The target is an S-protein homolog.

Target sequence: MNHLSCILFVMVLCVELGNAKPFAPNRLYFKNSLGPTNDLKIHCTFNKRDLGIFFVKPGNTEEFRFHGTFSLKNIIDCSLYQKPGPHAMIRAFKSSSGAFDHGKRNYWDAREDGIYFTHGKEVPKLEYKWII

Starting nanobody sequence (numbered sequentially along the chain): QLQLVESGGGLVQAGGSMRLSCAASRNFEDYSVGWHRQAPGKQRELVAKIAYEVDTYADSVKGRFTISRDNTKNTVYLQMNSLKVEDTAVYYCAARYKTNSPAYWGQGTQVTVSS

Computed backbone of the complex, before any changes:
Amino acid sequence: MNHLSCILFVMVLCVELGNAKPFAPNRLYFKNSLGPTNDLKIHCTFNKRDLGIFFVKPGNTEEFRFHGTFSLKNIIDCSLYQKPGPHAMIRAFKSSSGAFDHGKRNYWDAREDGIYFTHGKEVPKLEYKWII
Amino acid sequence: QLQLVESGGGLVQAGGSMRLSCAASRNFEDYSVGWHRQAPGKQRELVAKIAYEVDTYADSVKGRFTISRDNTKNTVYLQMNSLKVEDTAVYYCAARYKTNSPAYWGQGTQVTVSS
Repeated sequence: MNHLSCILFVMVLCVELGNAKPFAPNRLYFKNSLGPTNDLKIHCTFNKRDLGIFFVKPGNTEEFRFHGTFSLKNIIDCSLYQKPGPHAMIRAFKSSSGAFDHGKRNYWDAREDGIYFTHGKEVPKLEYKWII
Repeated sequence: QLQLVESGGGLVQAGGSMRLSCAASRNFEDYSVGWHRQAPGKQRELVAKIAYEVDTYADSVKGRFTISRDNTKNTVYLQMNSLKVEDTAVYYCAARYKTNSPAYWGQGTQVTVSS
């Protein structure tokens, strides 16, 4: 492959990466299993950058999708709030961790007794309790 | 001050596809950008949002809609596939710099899905 062919091949690959991501995205799900009038408010950061606030109505699930960037460390931390009262601070995702590893879906479920985590098809586990 | 202009709406048959664009008057890479929609007689709802490397979706559009950003064109897109009649709405682009900052809104673009 000559020098010009290598440059063209790289340019084509860069364009495809800009338009389509070649690897499956990481996925986080936030489900609100609280009572019928209890909205779930979520405030997250991605590597300390503010992602903003997300509201999840009772029974609904919010899906977060993201791809690995050029960084090996991808951390999502979230604060979850019930309407006035209980809150929790969770490590929602960390790359290169067995608990969150790539290609599997990560489910966070806000229930009356705490926040449950499911990795892929594993049994849900209570990971965080609400701070009153 | 940030100005947003939506485009790409129109009439489409159910099962079809459409791409909406939200062009910004300047670089808005650090803004959280959301697509909202308001159907007749309903409240405006968030459909998809993108902030940095993270994109999120409402239950009703998961697997069908994809939000993306091209910072070289100061534009955010909403790719809508497998459109349903219930997707008929005015679609609005909104951008917010910080959680507590006011949002900037576009004028909206009509999407009509016929059976």

All the structures and outcomes that follow are computed predictions, and none has been measured in the laboratory.

## Variant 1: S32M and A51L

If S32M and A51L were made in the starting nanobody, would binding to the target suffer? Yes, binding is predicted to suffer. Binder S32 in CDR1 only grazes target L51, while A51 in CDR2 packs against that leucine. With both enlarged, the nanobody has no reliable placement. Crowding is plausible, though neither swap can be blamed alone. The starting design remains the template, the best design so far and the basis for the next variant.

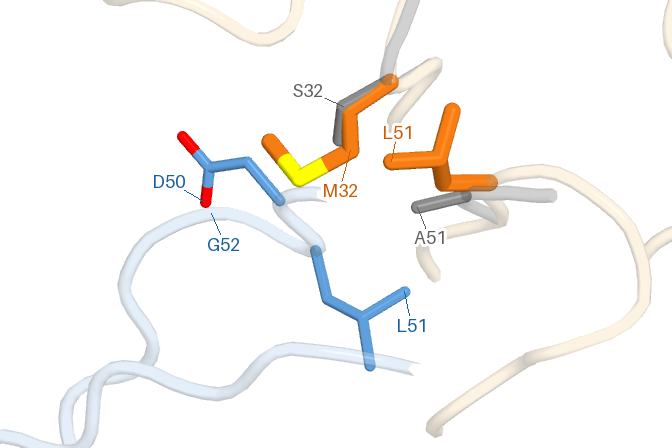
A51L and S32M laid onto the template's pose, with old side chains gray, new ones orange, and target D50, L51 and G52 blue. The close-ups each come from a single predicted structure, whose polar contacts are dashed; the text goes by what most predictions agree on, which may be fewer bonds.

## Variant 2: Y52D, T56H and Y57R

Do Y52D, T56H and Y57R do anything to binding at all? Yes, they weaken predicted binding. In the template's CDR2, Y52 rests on target R49, and T56 sits against target F54 and F64 while hydrogen bonding to E62. Binder Y57 pairs its backbone with target E63 and leans on R65. The variant's pose is uncertain, so which loss matters most is unknown.

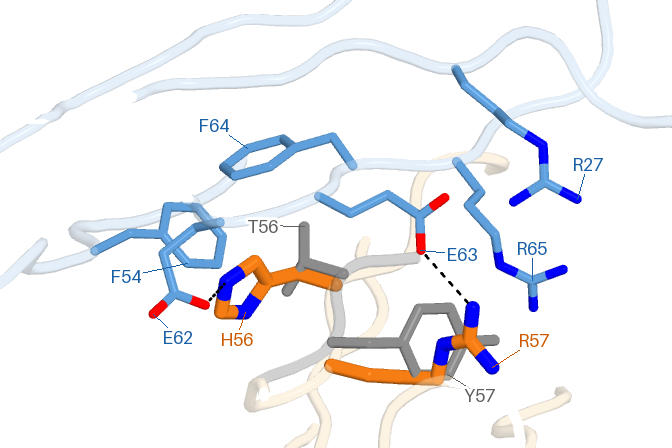
T56H and Y57R beside target F54, E62, E63, F64 and R65.

## Variant 3: Y52N, D55R and Y57F

If Y52N, D55R and Y57F went into the binder, would the complex be more or less stable? Less stable, by prediction. The template's D55 forms a salt bridge with target R65, so an arginine here could set like charges side by side. Y52N also removes the ring lying on target R49, while Y57F removes only a hydroxyl. No dependable pose emerges to separate these effects.

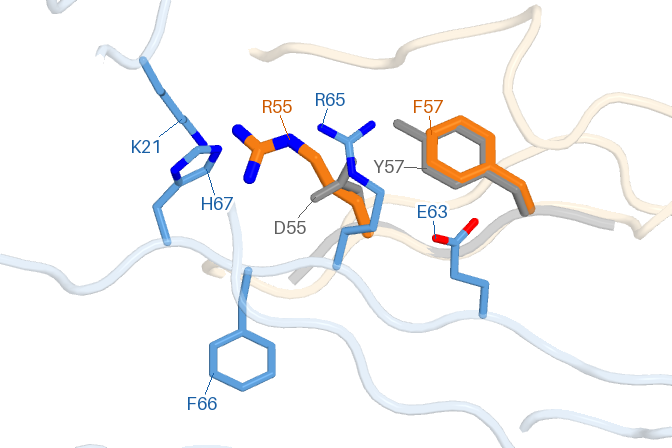
D55R and Y57F laid onto the template's pose, near target E63, R65, F66 and H67.

## Variant 4: V54I and T99R

Would binding suffer with V54I and T99R? Yes, it is expected to. Binder V54 nestles among target F46, L51, F64 and F66, and T99 in CDR3 hydrogen bonds to target H43 and D50. Isoleucine keeps the hydrophobic character but adds bulk, and arginine replaces a short hydroxyl-bearing side chain with a long charged one. Either might fit poorly, and the variant cannot be placed with confidence.

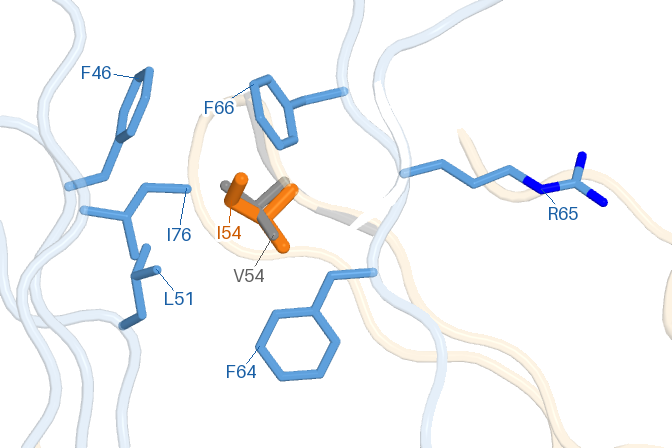
V54I among target F46, L51, F64 and F66.

## Variant 5: D55T

Does D55T do anything to binding? Yes, it strengthens predicted binding. Binder position 55 gives up its salt bridge and packing with target R65, but keeps their backbone pairing and adds a hydrogen bond to the R65 backbone. Nearby, binder K62 gains a salt bridge with target E63 as binder Y57 loses its backbone bond to that residue. Threonine favors an extended backbone, which may suit pairing with this target strand. This variant becomes the template.

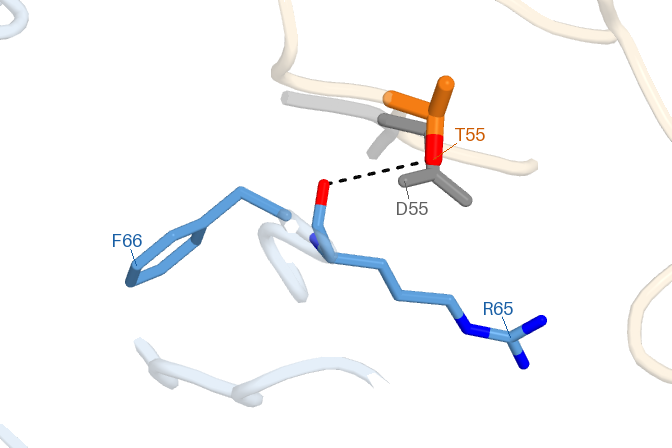
D55T beside target R65 and F66.

## Variant 6: Y52T and T56E

With Y52T and T56E, would the complex be more or less stable? Much less stable in the prediction, with no trustworthy pose. Y52T removes the aromatic surface against target R49. T56E puts an acid where threonine meets target F54, F64 and E62, so repulsion from E62 is a reasonable suspect, although the paired swaps leave that unproven.

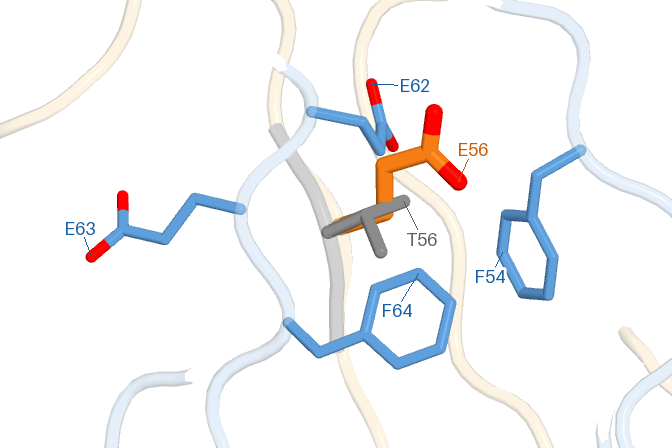
T56E laid onto the template's pose, near target F54, E62, E63 and F64.

## Variant 7: K49W

If K49W were made, would binding suffer? Yes, predicted binding suffers badly. Binder K49 donates a hydrogen bond to the backbone of target I53 and lies against target F54. A rigid, bulky tryptophan probably cannot copy the reach of the flexible lysine, and the nanobody's position becomes uncertain.

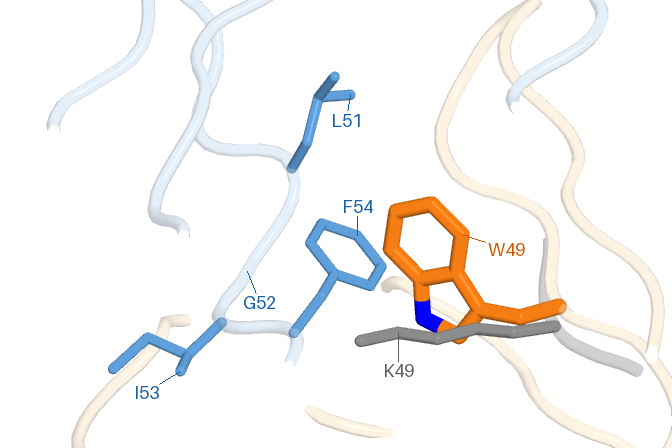
K49W beside target L51, G52, I53 and F54.

## Variant 8: K98R

Does K98R affect binding at all? Yes, it weakens computed binding. Binder K98 in CDR3 makes only glancing contact with target D50, and arginine preserves its positive charge. Even so, no reliable pose is found, a result the contacts do not explain.

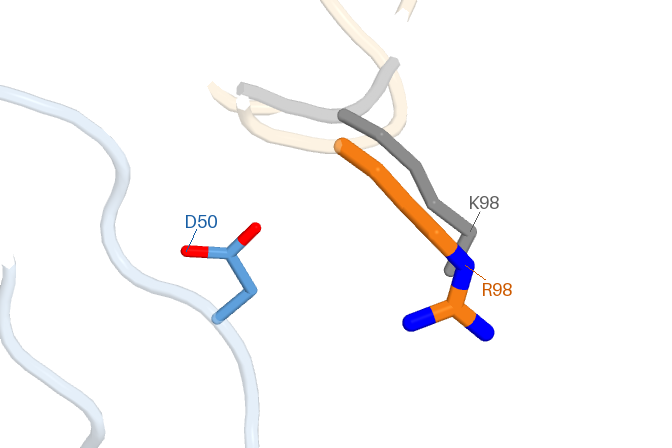
K98R near target D50.

## Variant 9: T55D, K98N and T99N

If T55D, K98N and T99N went in, would the complex be more or less stable? It is predicted to be far less stable. T55D undoes the favorable swap beside target R65, K98N removes a positive charge near target D50, and T99N replaces the hydroxyl-bearing residue bonded to target H43 and D50. Each could contribute, but the variant has no convincing placement to inspect.

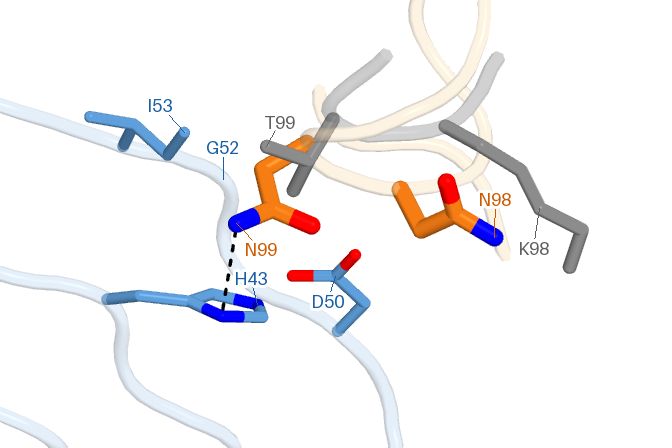
T99N and K98N near target H43, D50, G52 and I53.

## Variant 10: K49D and T56Y

Would binding suffer with K49D and T56Y? No, predicted binding holds about steady, but in a different pose. Both binder positions leave target F54. Binder D49 now hydrogen bonds to target H87 and touches M89, while binder Y56 lies against target Y81 and H87. This says little about how either swap suits the original site, and the template is unchanged.

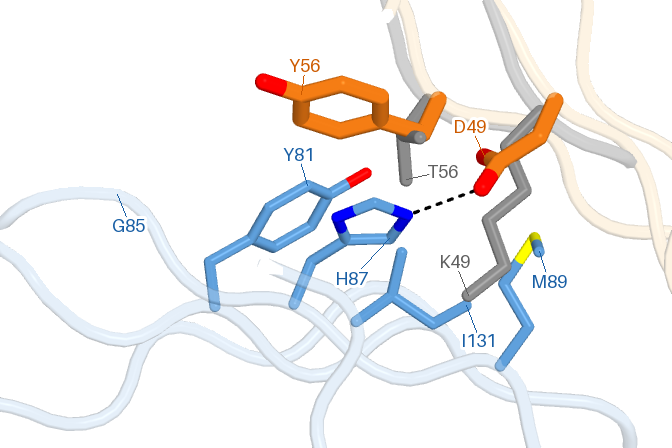
T56Y and K49D near target Y81, H87 and M89, with the old binder laid onto the new pose.

## Variant 11: E53T and T99S

Do E53T and T99S do anything to binding? Yes, they greatly strengthen it in the prediction. Binder position 53 trades packing against target F46 for a hydrogen bond to the backbone of target H67. Binder S99 keeps the bonds to target H43 and D50 and settles against G52 and I53. Elsewhere, binder D30 gains a salt bridge with target R49, and binder Y52 reaches target F46.

Removing a charge from beside the hydrophobic F46 may help, though neither swap is tested alone. Both pass into the template.

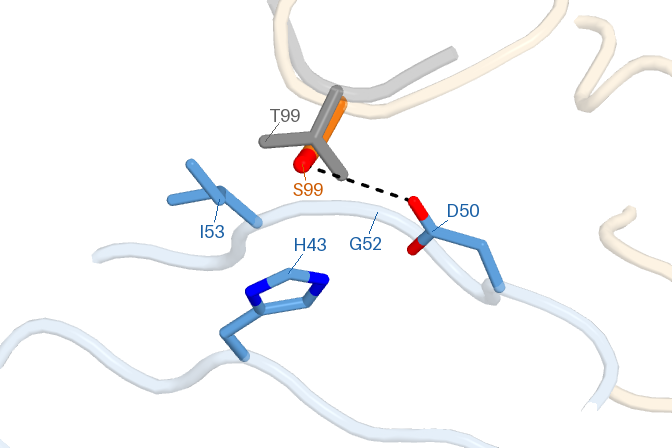
T99S beside target H43, D50, G52 and I53.

## Variant 12: T55E, T56K and K98N

Would T55E, T56K and K98N make the complex more or less stable? Less stable, as modelled. Binder E55 retains the backbone pairing with target R65, K56 forms a salt bridge with target E62, and N98 packs against target D50. However, binder K49 loses its contact with target F54, and S99 its contact with target G52. The new charge pair apparently does not repay the costs of the combination.

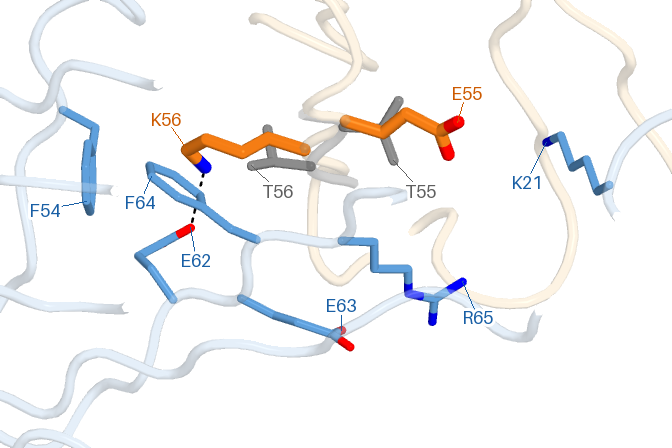
T56K and T55E near target F54, E62, F64 and R65.

## Variant 13: S32A, T53I and S99T

If S32A, T53I and S99T were made, would binding suffer? No, predicted binding actually improves. Binder I53 gives up the bond to target H67 and packs against target F46, a natural partner for a hydrophobic side chain. Binder T99 keeps its hydrogen bonds and regains packing with target H43, while A32, like the serine before it, only brushes target L51. Binder K49 also gains a bond to that leucine's backbone. The credit cannot be divided, and all three swaps enter the template.

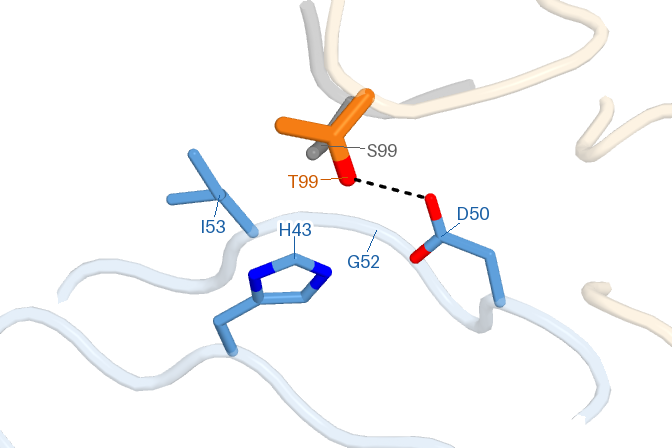
S99T beside target H43, D50, G52 and I53.

## Variant 14: T55E, T56K and K98S

Do T55E, T56K and K98S change binding at all? Yes, they are predicted to weaken it. Binder K56 again forms a salt bridge with target E62, E55 keeps the backbone bond to target R65, and S98 hardly reaches target D50. Binder K49 loses its hold on target F54 and on the I53 backbone. Since variant 12 also disturbs K49, the shared T55E and T56K pair is the likely cause.

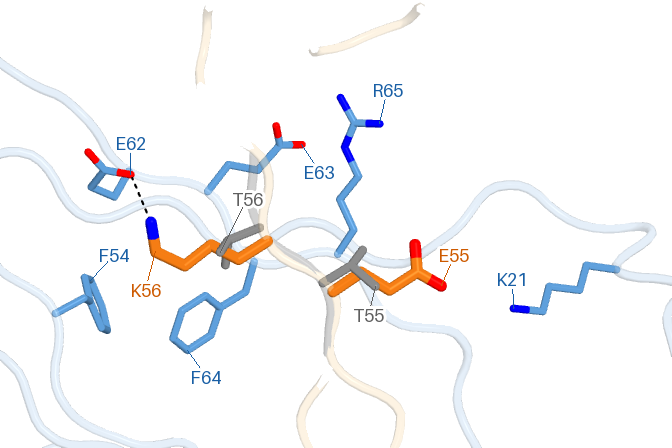
T56K and T55E alongside target F54, E62, F64 and R65.

## Variant 15: A51R

If A51R went into the binder, would the complex be more or less stable? Far less stable, by prediction. The arginine still contacts target L51 and adds a hydrogen bond to the backbone of target D50. Yet binder K49 loses its bonds to the backbone of target L51 and I53, along with its packing against F54. Alanine's small size probably leaves room for that lysine, which also fits the result with A51L in variant 1.

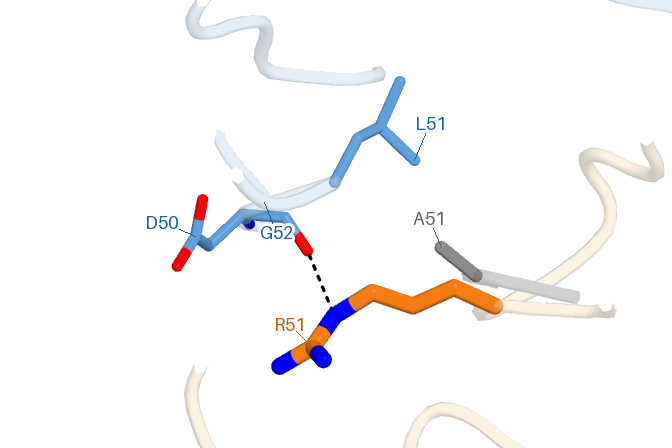
A51R beside target D50, L51 and G52.

## Variant 16: V54R, T55E and T99Y

Would binding suffer with V54R, T55E and T99Y? Yes, computed binding falls sharply, and no credible pose remains. V54R brings a charge to the hydrophobic cluster of target F46, L51, F64 and F66, where burial would be costly. T99Y puts a large ring where threonine bonds to target H43 and D50, and T55E returns an acid beside target R65. Their separate costs are unknown.

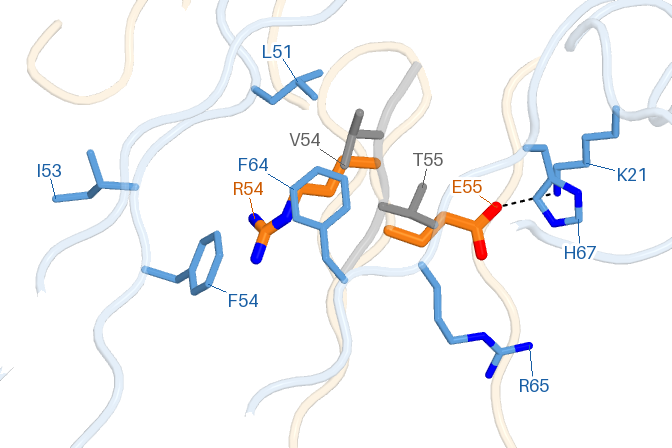
V54R and T55E near target L51, F64, R65 and H67.

## Variant 17: Y52I

Does Y52I do anything to binding? Yes, it weakens predicted binding. The binder's tyrosine spans target F46 and R49, whereas isoleucine keeps R49 and touches target L51 instead of F46. Binder V54 also loses contact with F46, and K49 loses its bond to the target L51 backbone. The broad ring seems to support the surrounding packing in a way that hydrophobicity alone cannot.

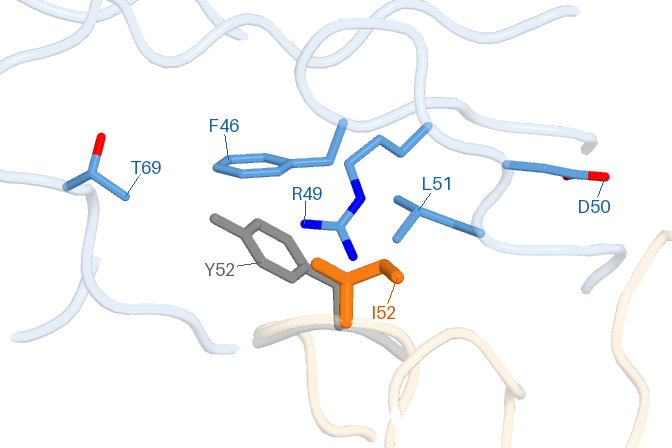
Y52I among target F46, R49, D50 and L51.

## Variant 18: K98Y

With K98Y, would the complex be more or less stable? It is predicted to be much less stable. Lysine and tyrosine both merely skim target D50, so the contacts offer no explanation. Losing a positive charge near that acid could matter, but charge cannot be the whole story, because K98R also fares worse.

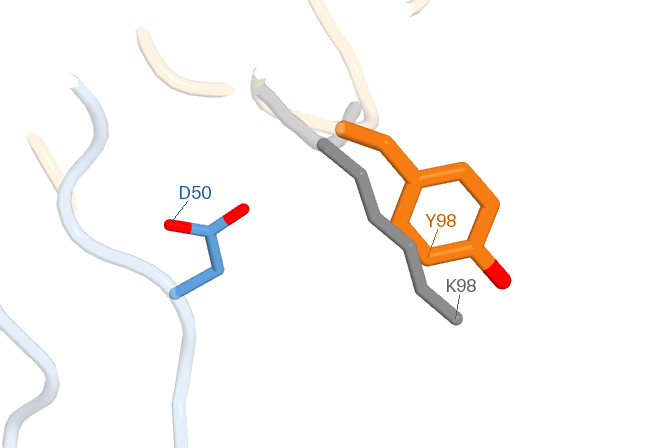
K98Y near target D50.

## What the target wants

The best design overall is variant 13, which differs from the start by S32A, E53I and D55T. It is predicted to bind far better than the starting nanobody, with moderate confidence in the modelled interface.

Final sequence: QLQLVESGGGLVQAGGSMRLSCAASRNFEDYAVGWHRQAPGKQRELVAKIAYIVTTYADSVKGRFTISRDNTKNTVYLQMNSLKVEDTAVYYCAARYKTNSPAYWGQGTQVTVSS

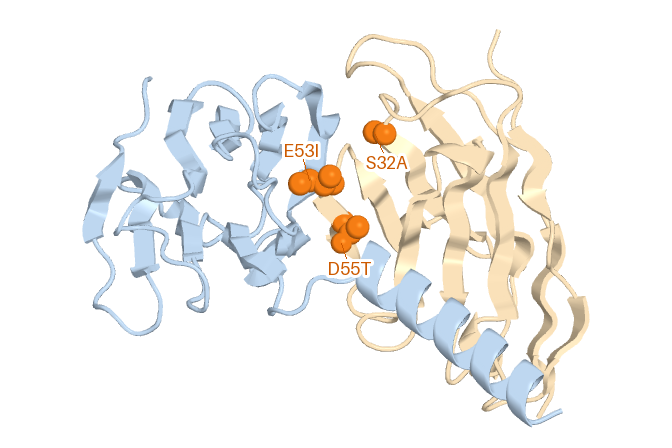
The whole final complex, with the target pale blue, the binder pale orange and the side chains that differ from the start as orange spheres.

The predictions favor a binder whose CDR2 pairs with the target strand at R65 and covers the neighboring hydrophobic patch. Binder V54 supplies a compact nonpolar side chain among target F46, L51, F64 and F66, while aromatic Y52 and an uncharged residue at 53 sit beside F46. Threonine is preferred at binder position 55 for the strand pairing, and at 56 against target F54, E62 and F64. In this pose, binder K49 should reach the backbone of target L51 and I53, with a small alanine nearby at binder position 51.

In CDR3, the predictions favor lysine at 98 and threonine or serine at 99, which bonds to target H43 and D50. Salt bridges from binder D30 to target R49 and from binder K62 to target E63 complete the interface.

They disfavor tryptophan at binder position 49, bulk at 51 and loss of the ring at 52. Combinations that put a charge at 54 or 56, or a large residue at 99, also fare poorly. A new salt bridge or hydrogen bond is no guarantee of better predicted binding, especially when neighboring contacts are lost along the way.